# Reading a Helical Interface: A Minibinder on an ArsR-Type Domain

## The starting design and how it sits

The target is an HTH arsR-type domain-containing protein, a member of a family best known for DNA-binding transcription regulators.

Target sequence: MNYESYAVKLKTITDPKRMKIIDLLSCGEMCACDILVHFDFTQPTLSHHMKILENAGFVEVMKKGKWHHYSLNQDELKVFMTEFNQLFFNSDNCICQKNNV

The binder is a minibinder of 79 residues, built from three helices.

Starting design: SKENKVIVAFLKAVAAAVDLRDFVRENGGKSKEAKRKKQEAQDALDNFQKAIKAAGGEEEQLKFLKNGKKALKRIMAKQ

Every structure and every verdict below comes from computation; no experiment stands behind any of them.

Helices 1 and 3 of the binder make the contacts, while helix 2 stays away from the target. At the start of helix 1, the binder's E3 forms a salt bridge with the target's K78, N4 hydrogen-bonds to Q74, and K5 hydrogen-bonds to S26. Further along, V8 rests on I22, D23 and S26 of the target, and K12 forms a salt bridge with D23. The binder's F10, L11 and V14 cover a greasy surface that includes the target's I13, L77, F80 and F84. Helix 3 runs past the target's M81, N85, F88 and F89, using F64, N67, K70, A71 and R74. The target therefore offers a polar patch at one end and a cluster of phenylalanines at the other.

This design is the first reference. Each mutant is compared with the current reference and replaces it only if it is superior by the score.

## Helix 3 beside F89

The first mutant carries K to L at position 70. In the reference, the binder's K70 lies against the target's F89. The calculation sees no real difference, and the reference stays. L70 has only a marginal contact with F89. Leucine is greasy but shorter than lysine, which may be why it gains nothing here.

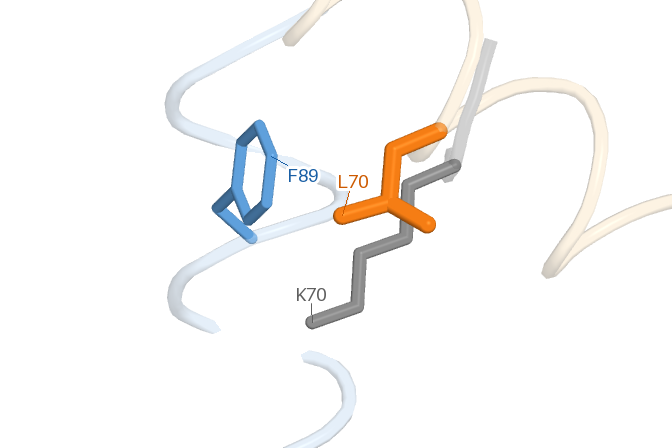
K to L at position 70 beside the target's F89, with the old side chain in gray, the new one in orange and the target in blue. The close-ups each come from a single predicted structure, whose polar contacts are dashed; the description keeps to bonds found in a majority of the models.

The next mutation is N to S at position 67, one helical turn earlier. N67 of the binder also packs against the target's F89. The score barely moves, so the reference is kept. S67 leaves F89 and only grazes the target's N85. Serine is smaller but still polar, and the predicted interface seems to tolerate that trade.

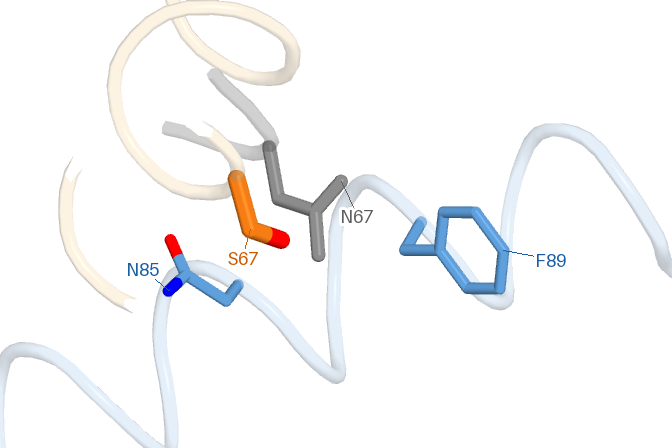
N to S at position 67, with the target's N85 and F89.

## Helix 1 by the phenylalanines, helix 3 by M81

Two mutations arrive together: A to Y at position 17 in helix 1, and Q to W at position 61 in helix 3. Neither A17 nor Q61 has a steady contact with the target. The modelled interaction gets much stronger, and this mutant becomes the new reference. Y17 now packs on the target's F84 and F89, and W61 on M81. The binder's F10 also gains F89, although F64 and G68 lose their backbone hydrogen bonds to N85. A likely reason is that broad aromatic side chains suit a greasy, phenylalanine-rich surface. The two mutations are never separated, so the credit is shared.

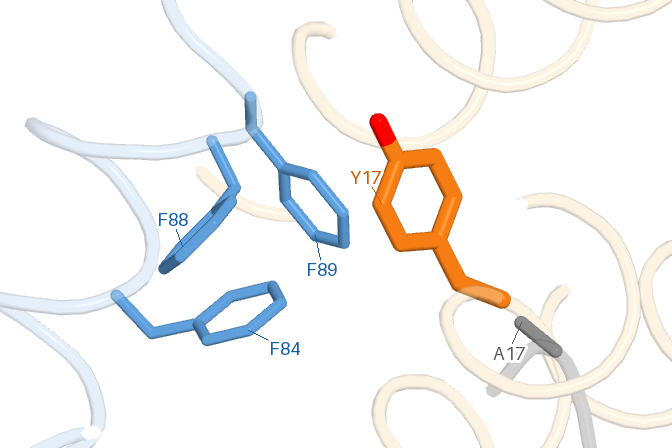
A to Y at position 17, with the target's F84, F88 and F89.

The following mutant combines V to I at position 8 with Y to M at position 17. V8 touches the target's I22, D23 and S26; Y17 touches F84 and F89. The pair is strongly disfavored by the calculation, and the reference stands. I8 keeps all three of its contacts, and M17 packs on F88 and F89 but no longer on F84. Elsewhere, the binder's N4 loses L72 and L11 loses I22. Methionine lacks tyrosine's aromatic ring, which may matter here, but this mutant alone cannot say which mutation does the harm.

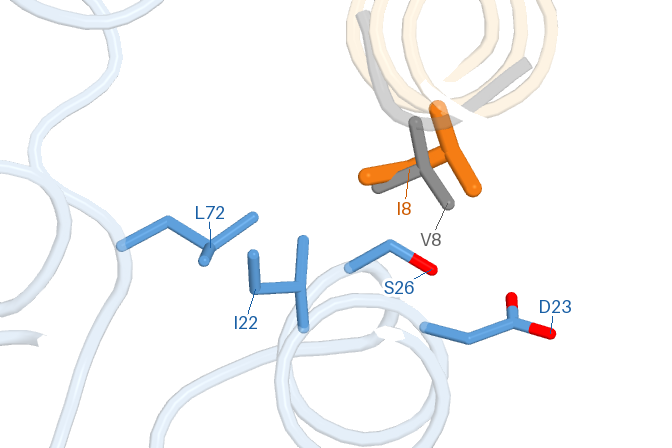
V to I at position 8, with the target's I22, D23, S26 and L72.

## The flanks of helices 1 and 3

Now F becomes Y at position 64 in helix 3. The binder's F64 packs on the target's M81, T82 and N85. By the score the two designs are level, and the reference is unchanged. Y64 keeps M81 and N85 and exchanges its packing on T82 for a hydrogen bond to that residue. The added hydroxyl finds a polar partner, yet the swap appears to be an even one.

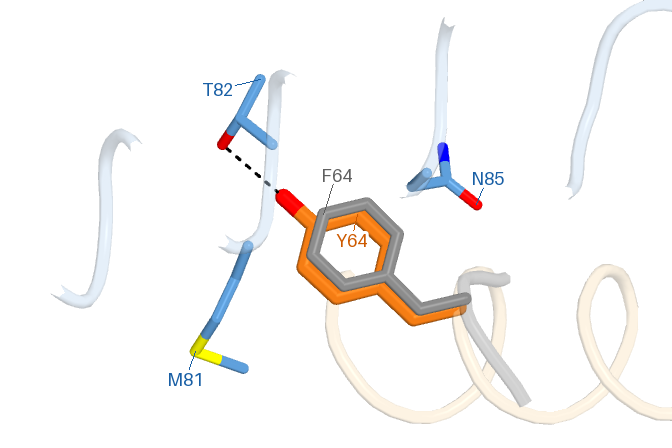
F to Y at position 64, with the target's M81, T82 and N85.

At position 21, near the end of helix 1, R is changed to L. R21 makes only slight contact with the target's F88. The calculation is indifferent, so the reference remains. L21 has no steady contact at all. Little was touching before, so there was probably little to lose.

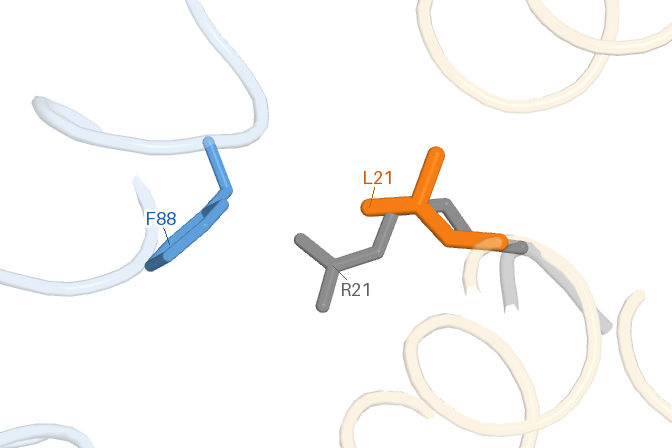
R to L at position 21, near the target's F88.

The next mutation is I to V at position 75 in helix 3. I75 packed on the target's F84 and F88 in the starting design, but in the current reference it has no steady contact. The mutant scores on a par with the reference, which is retained. V75 does not reach the target either, so a small trim to a greasy side chain plausibly goes unnoticed.

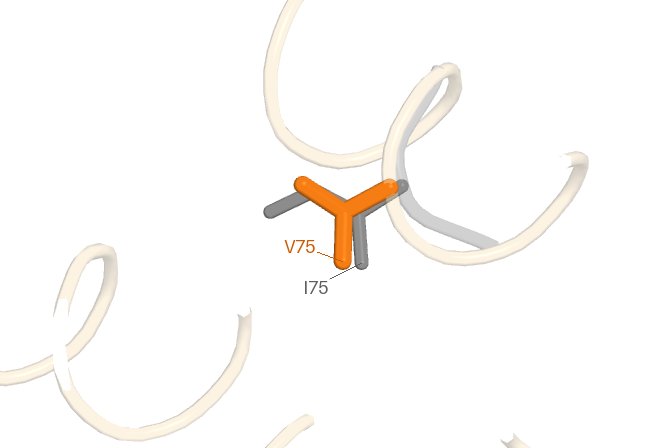
I to V at position 75, where no target residue is close enough to be drawn.

## Around N85 and S26

Position 67 returns, this time with N to W. In the current reference, the binder's N67 both hydrogen-bonds to the target's N85 and packs on F89. The modelled interaction becomes much weaker, and the reference holds. W67 still packs on F89, but the hydrogen bond is gone. The binder's F10 and Y17 also lose F89, and F64 loses T82. Sheer size is a reasonable suspect: serine, which is small, was tolerated at this position in the earlier reference.

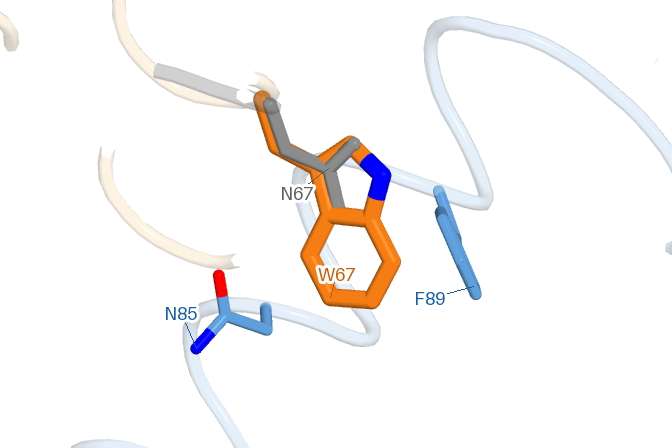
N to W at position 67, with the target's N85 and F89.

Another double mutant joins K to M at position 5 with G to A at position 68. K5 hydrogen-bonds to the target's S26, while G68 only brushes F89. The mutant is far inferior by the score, and the reference is kept. M5 has no steady contact with the target, and A68 makes only faint ones with F84 and N85. E3 and I7 of the binder also lose Q74, and F10 loses F89. Methionine lacks lysine's charged, hydrogen-bonding end, which may explain part of the drop, but the share due to G68A is unknown.

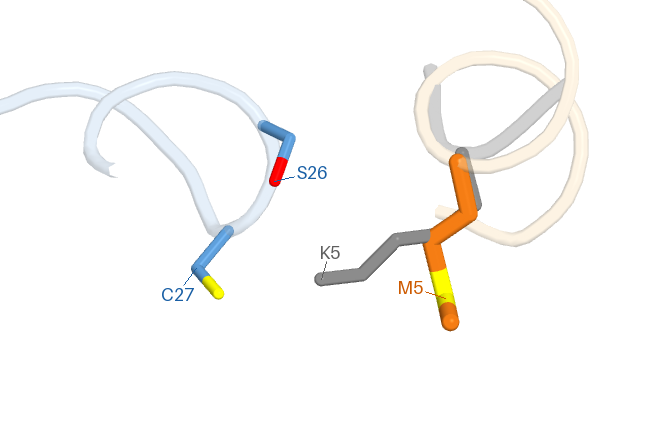
K to M at position 5, with the target's S26 and C27.

## Helix 1 over I22, with helix 3 at F89

Here V to I at position 8 is tried alone. V8 packs on the target's I22, D23 and S26, as before. The mutation is disfavored by the calculation, and the reference does not change. I8 keeps those contacts and even adds L72, so its own contacts do not explain the loss. Its neighbors do worse: E3 and I7 lose Q74, and N4 loses L72. Isoleucine is slightly larger than valine, and that extra bulk may disturb the residues around it. The earlier pair with Y17M fell further, which hints that losing Y17 adds its own cost.

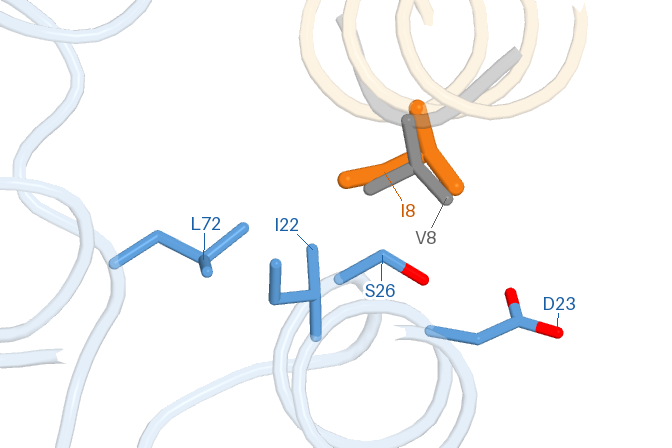
V to I at position 8 on its own, with the target's I22, D23, S26 and L72.

Next come L to M at position 11 and A to E at position 71. The binder's L11 packs on the target's M19, I22, L77 and F80, and A71 packs on F89. The modelled interaction gets weaker, and the reference stays. M11 holds its old contacts and adds I13 and F58, whereas E71 merely grazes F88. A negative charge is a poor match for phenylalanines, so E71 is a plausible culprit, though the two mutations are not tested apart.

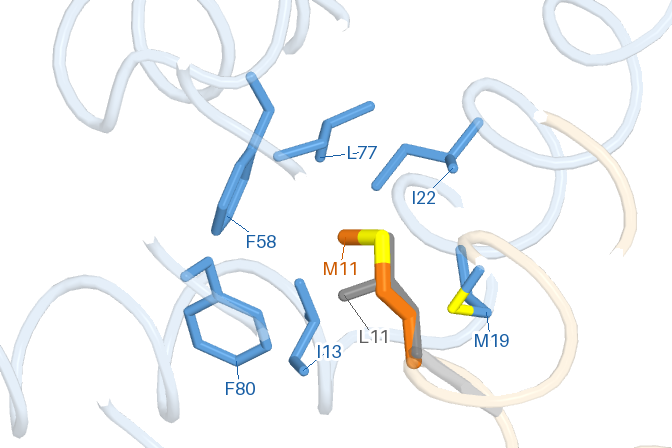
L to M at position 11, with the target's I13, M19, I22, F58, L77 and F80.

Position 71 is then changed from A to L, alongside R to Y at position 21. A71 packs on the target's F89, and R21 has its slight contact with F88. This mutant is inferior by the score, so the reference survives. L71 packs on both F84 and F89, but Y21 has no steady contact. The binder's F10 and Y17 lose F89, and V18 loses L10. A larger side chain at 71 may crowd its neighbors, but Y21 cannot be ruled out as the cause.

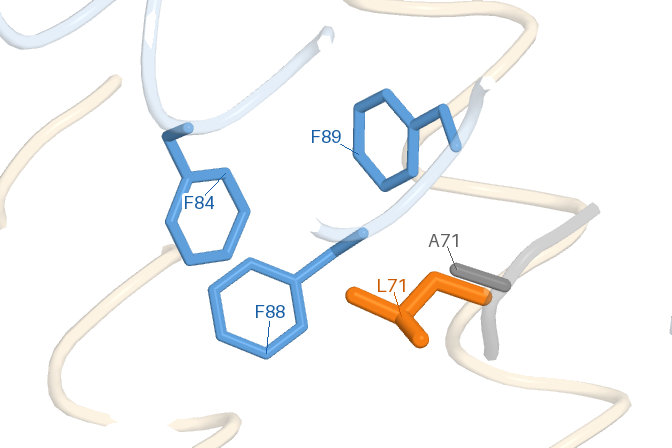
A to L at position 71, with the target's F84, F88 and F89.

## The middle of helix 1

The mutation here is V to A at position 14. V14 of the binder packs on the target's I13 and F84. The mutant is favored by the calculation and becomes the new reference. A14 keeps F84 but gives up I13, and V18 loses L10. In return, both Y17 and R21 now pack on F88. The smaller side chain may leave its neighbors more room to settle against the phenylalanines, although the contacts only suggest this.

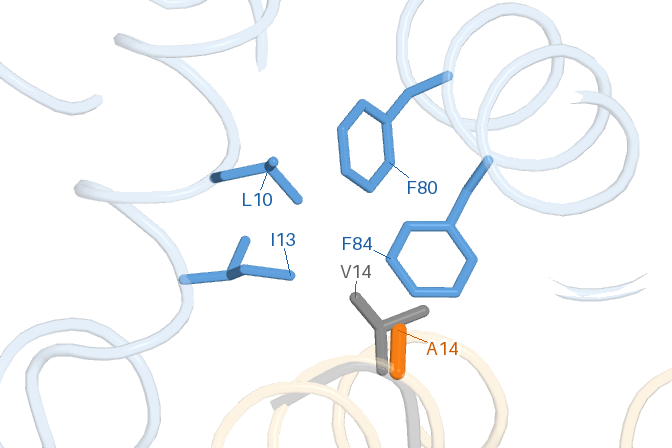
V to A at position 14, with the target's L10, I13, F80 and F84.

## Helix 3 by M81 and the outer faces

On this new reference, F to Y at position 64 is tried again. F64 still packs on the target's M81, T82 and N85. Once more the score is essentially flat, and the reference is retained. Y64 again packs on M81 and N85 and hydrogen-bonds to T82. The same even exchange between greasy and polar contact seems to apply.

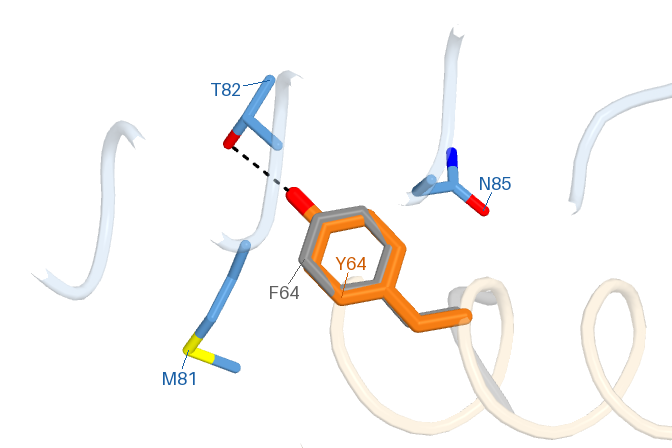
F to Y at position 64 in the new reference, with the target's M81, T82 and N85.

The neighboring position, 63, goes from K to E. K63 has no steady contact with the target. The calculation finds the two equivalent, leaving the reference in place. E63 does not touch the target either, so even a reversed charge has little nearby to act on.

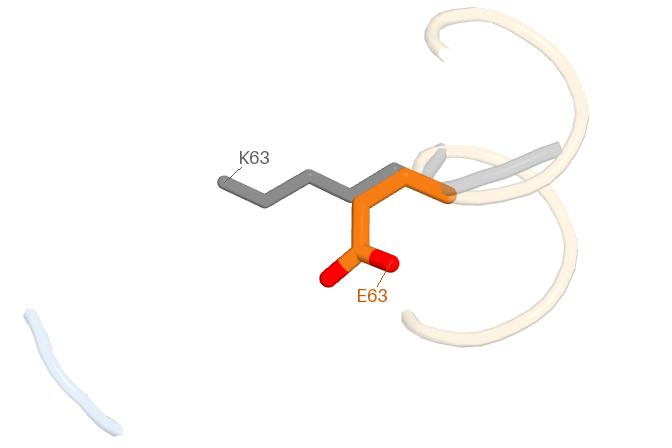
K to E at position 63, where no target residue is close enough to be drawn.

The next mutant pairs A to V at position 41, in helix 2, with F to Y at position 64. A41 does not reach the target; F64 has its usual three partners. The outcome is again a tie, and the reference is unchanged. V41 stays out of contact, Y64 repeats its swap at T82, and the binder's A15 gains T14. Neither mutation appears to bring anything the interface lacked.

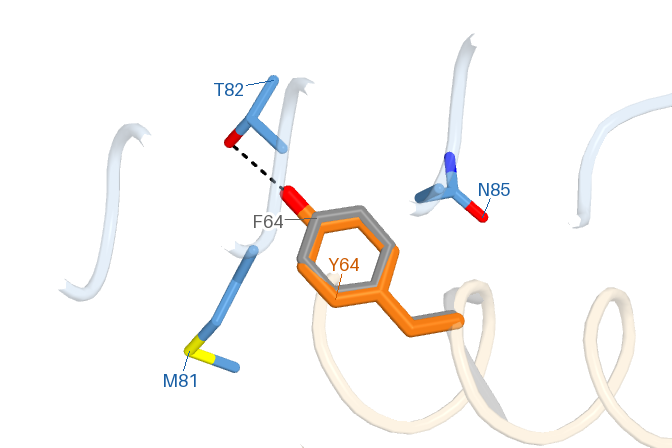
F to Y at position 64, made together with A41V, with the target's M81, T82 and N85.

## The final design

The best design overall is the V14A mutant, which carries A17Y, Q61W and V14A relative to the start. Its predicted interaction is far stronger than that of the starting design, and the calculation is confident of the interface.

Final design: SKENKVIVAFLKAAAAYVDLRDFVRENGGKSKEAKRKKQEAQDALDNFQKAIKAAGGEEEWLKFLKNGKKALKRIMAKQ

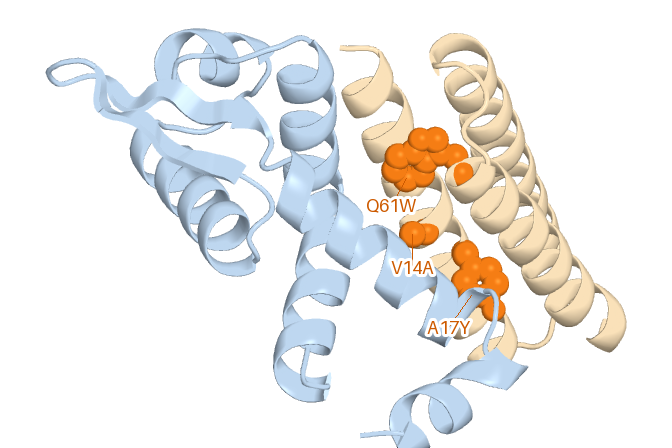
The whole final complex, with the target in pale blue, the binder in pale orange, and the side chains that differ from the start as orange spheres.

## What this target wants from a binder

The predictions favor aromatic side chains facing the target's phenylalanines. Y17 reaches F84, F88 and F89 in the final model, with F10 beside it, and W61 arrived in the same large gain. Position 14 favors a small residue: alanine scores above valine.

At the polar end, the models favor a hydrogen-bonding residue such as K5 near S26, though its replacement was tested only together with G68A. The salt bridges from E3 to K78 and from K12 to D23 are present in both the first and final models, but were never tested by mutation. Position 8 favors valine, since even isoleucine is marked down.

On helix 3, position 67 favors a modest polar residue and disfavors tryptophan. Position 71 probably wants to stay small and uncharged, although both of its mutations came with a partner. Position 64 accepts either phenylalanine or tyrosine.

What to avoid, then, is bulk where helices already sit close to the target, and probably charge against the phenylalanines. Changes at positions out of reach, such as 41 and 63, are predicted to matter little. A new contact is no guarantee either: I8, M11 and L71 each gained one in mutants that scored worse. It pays to check what the neighbors lose.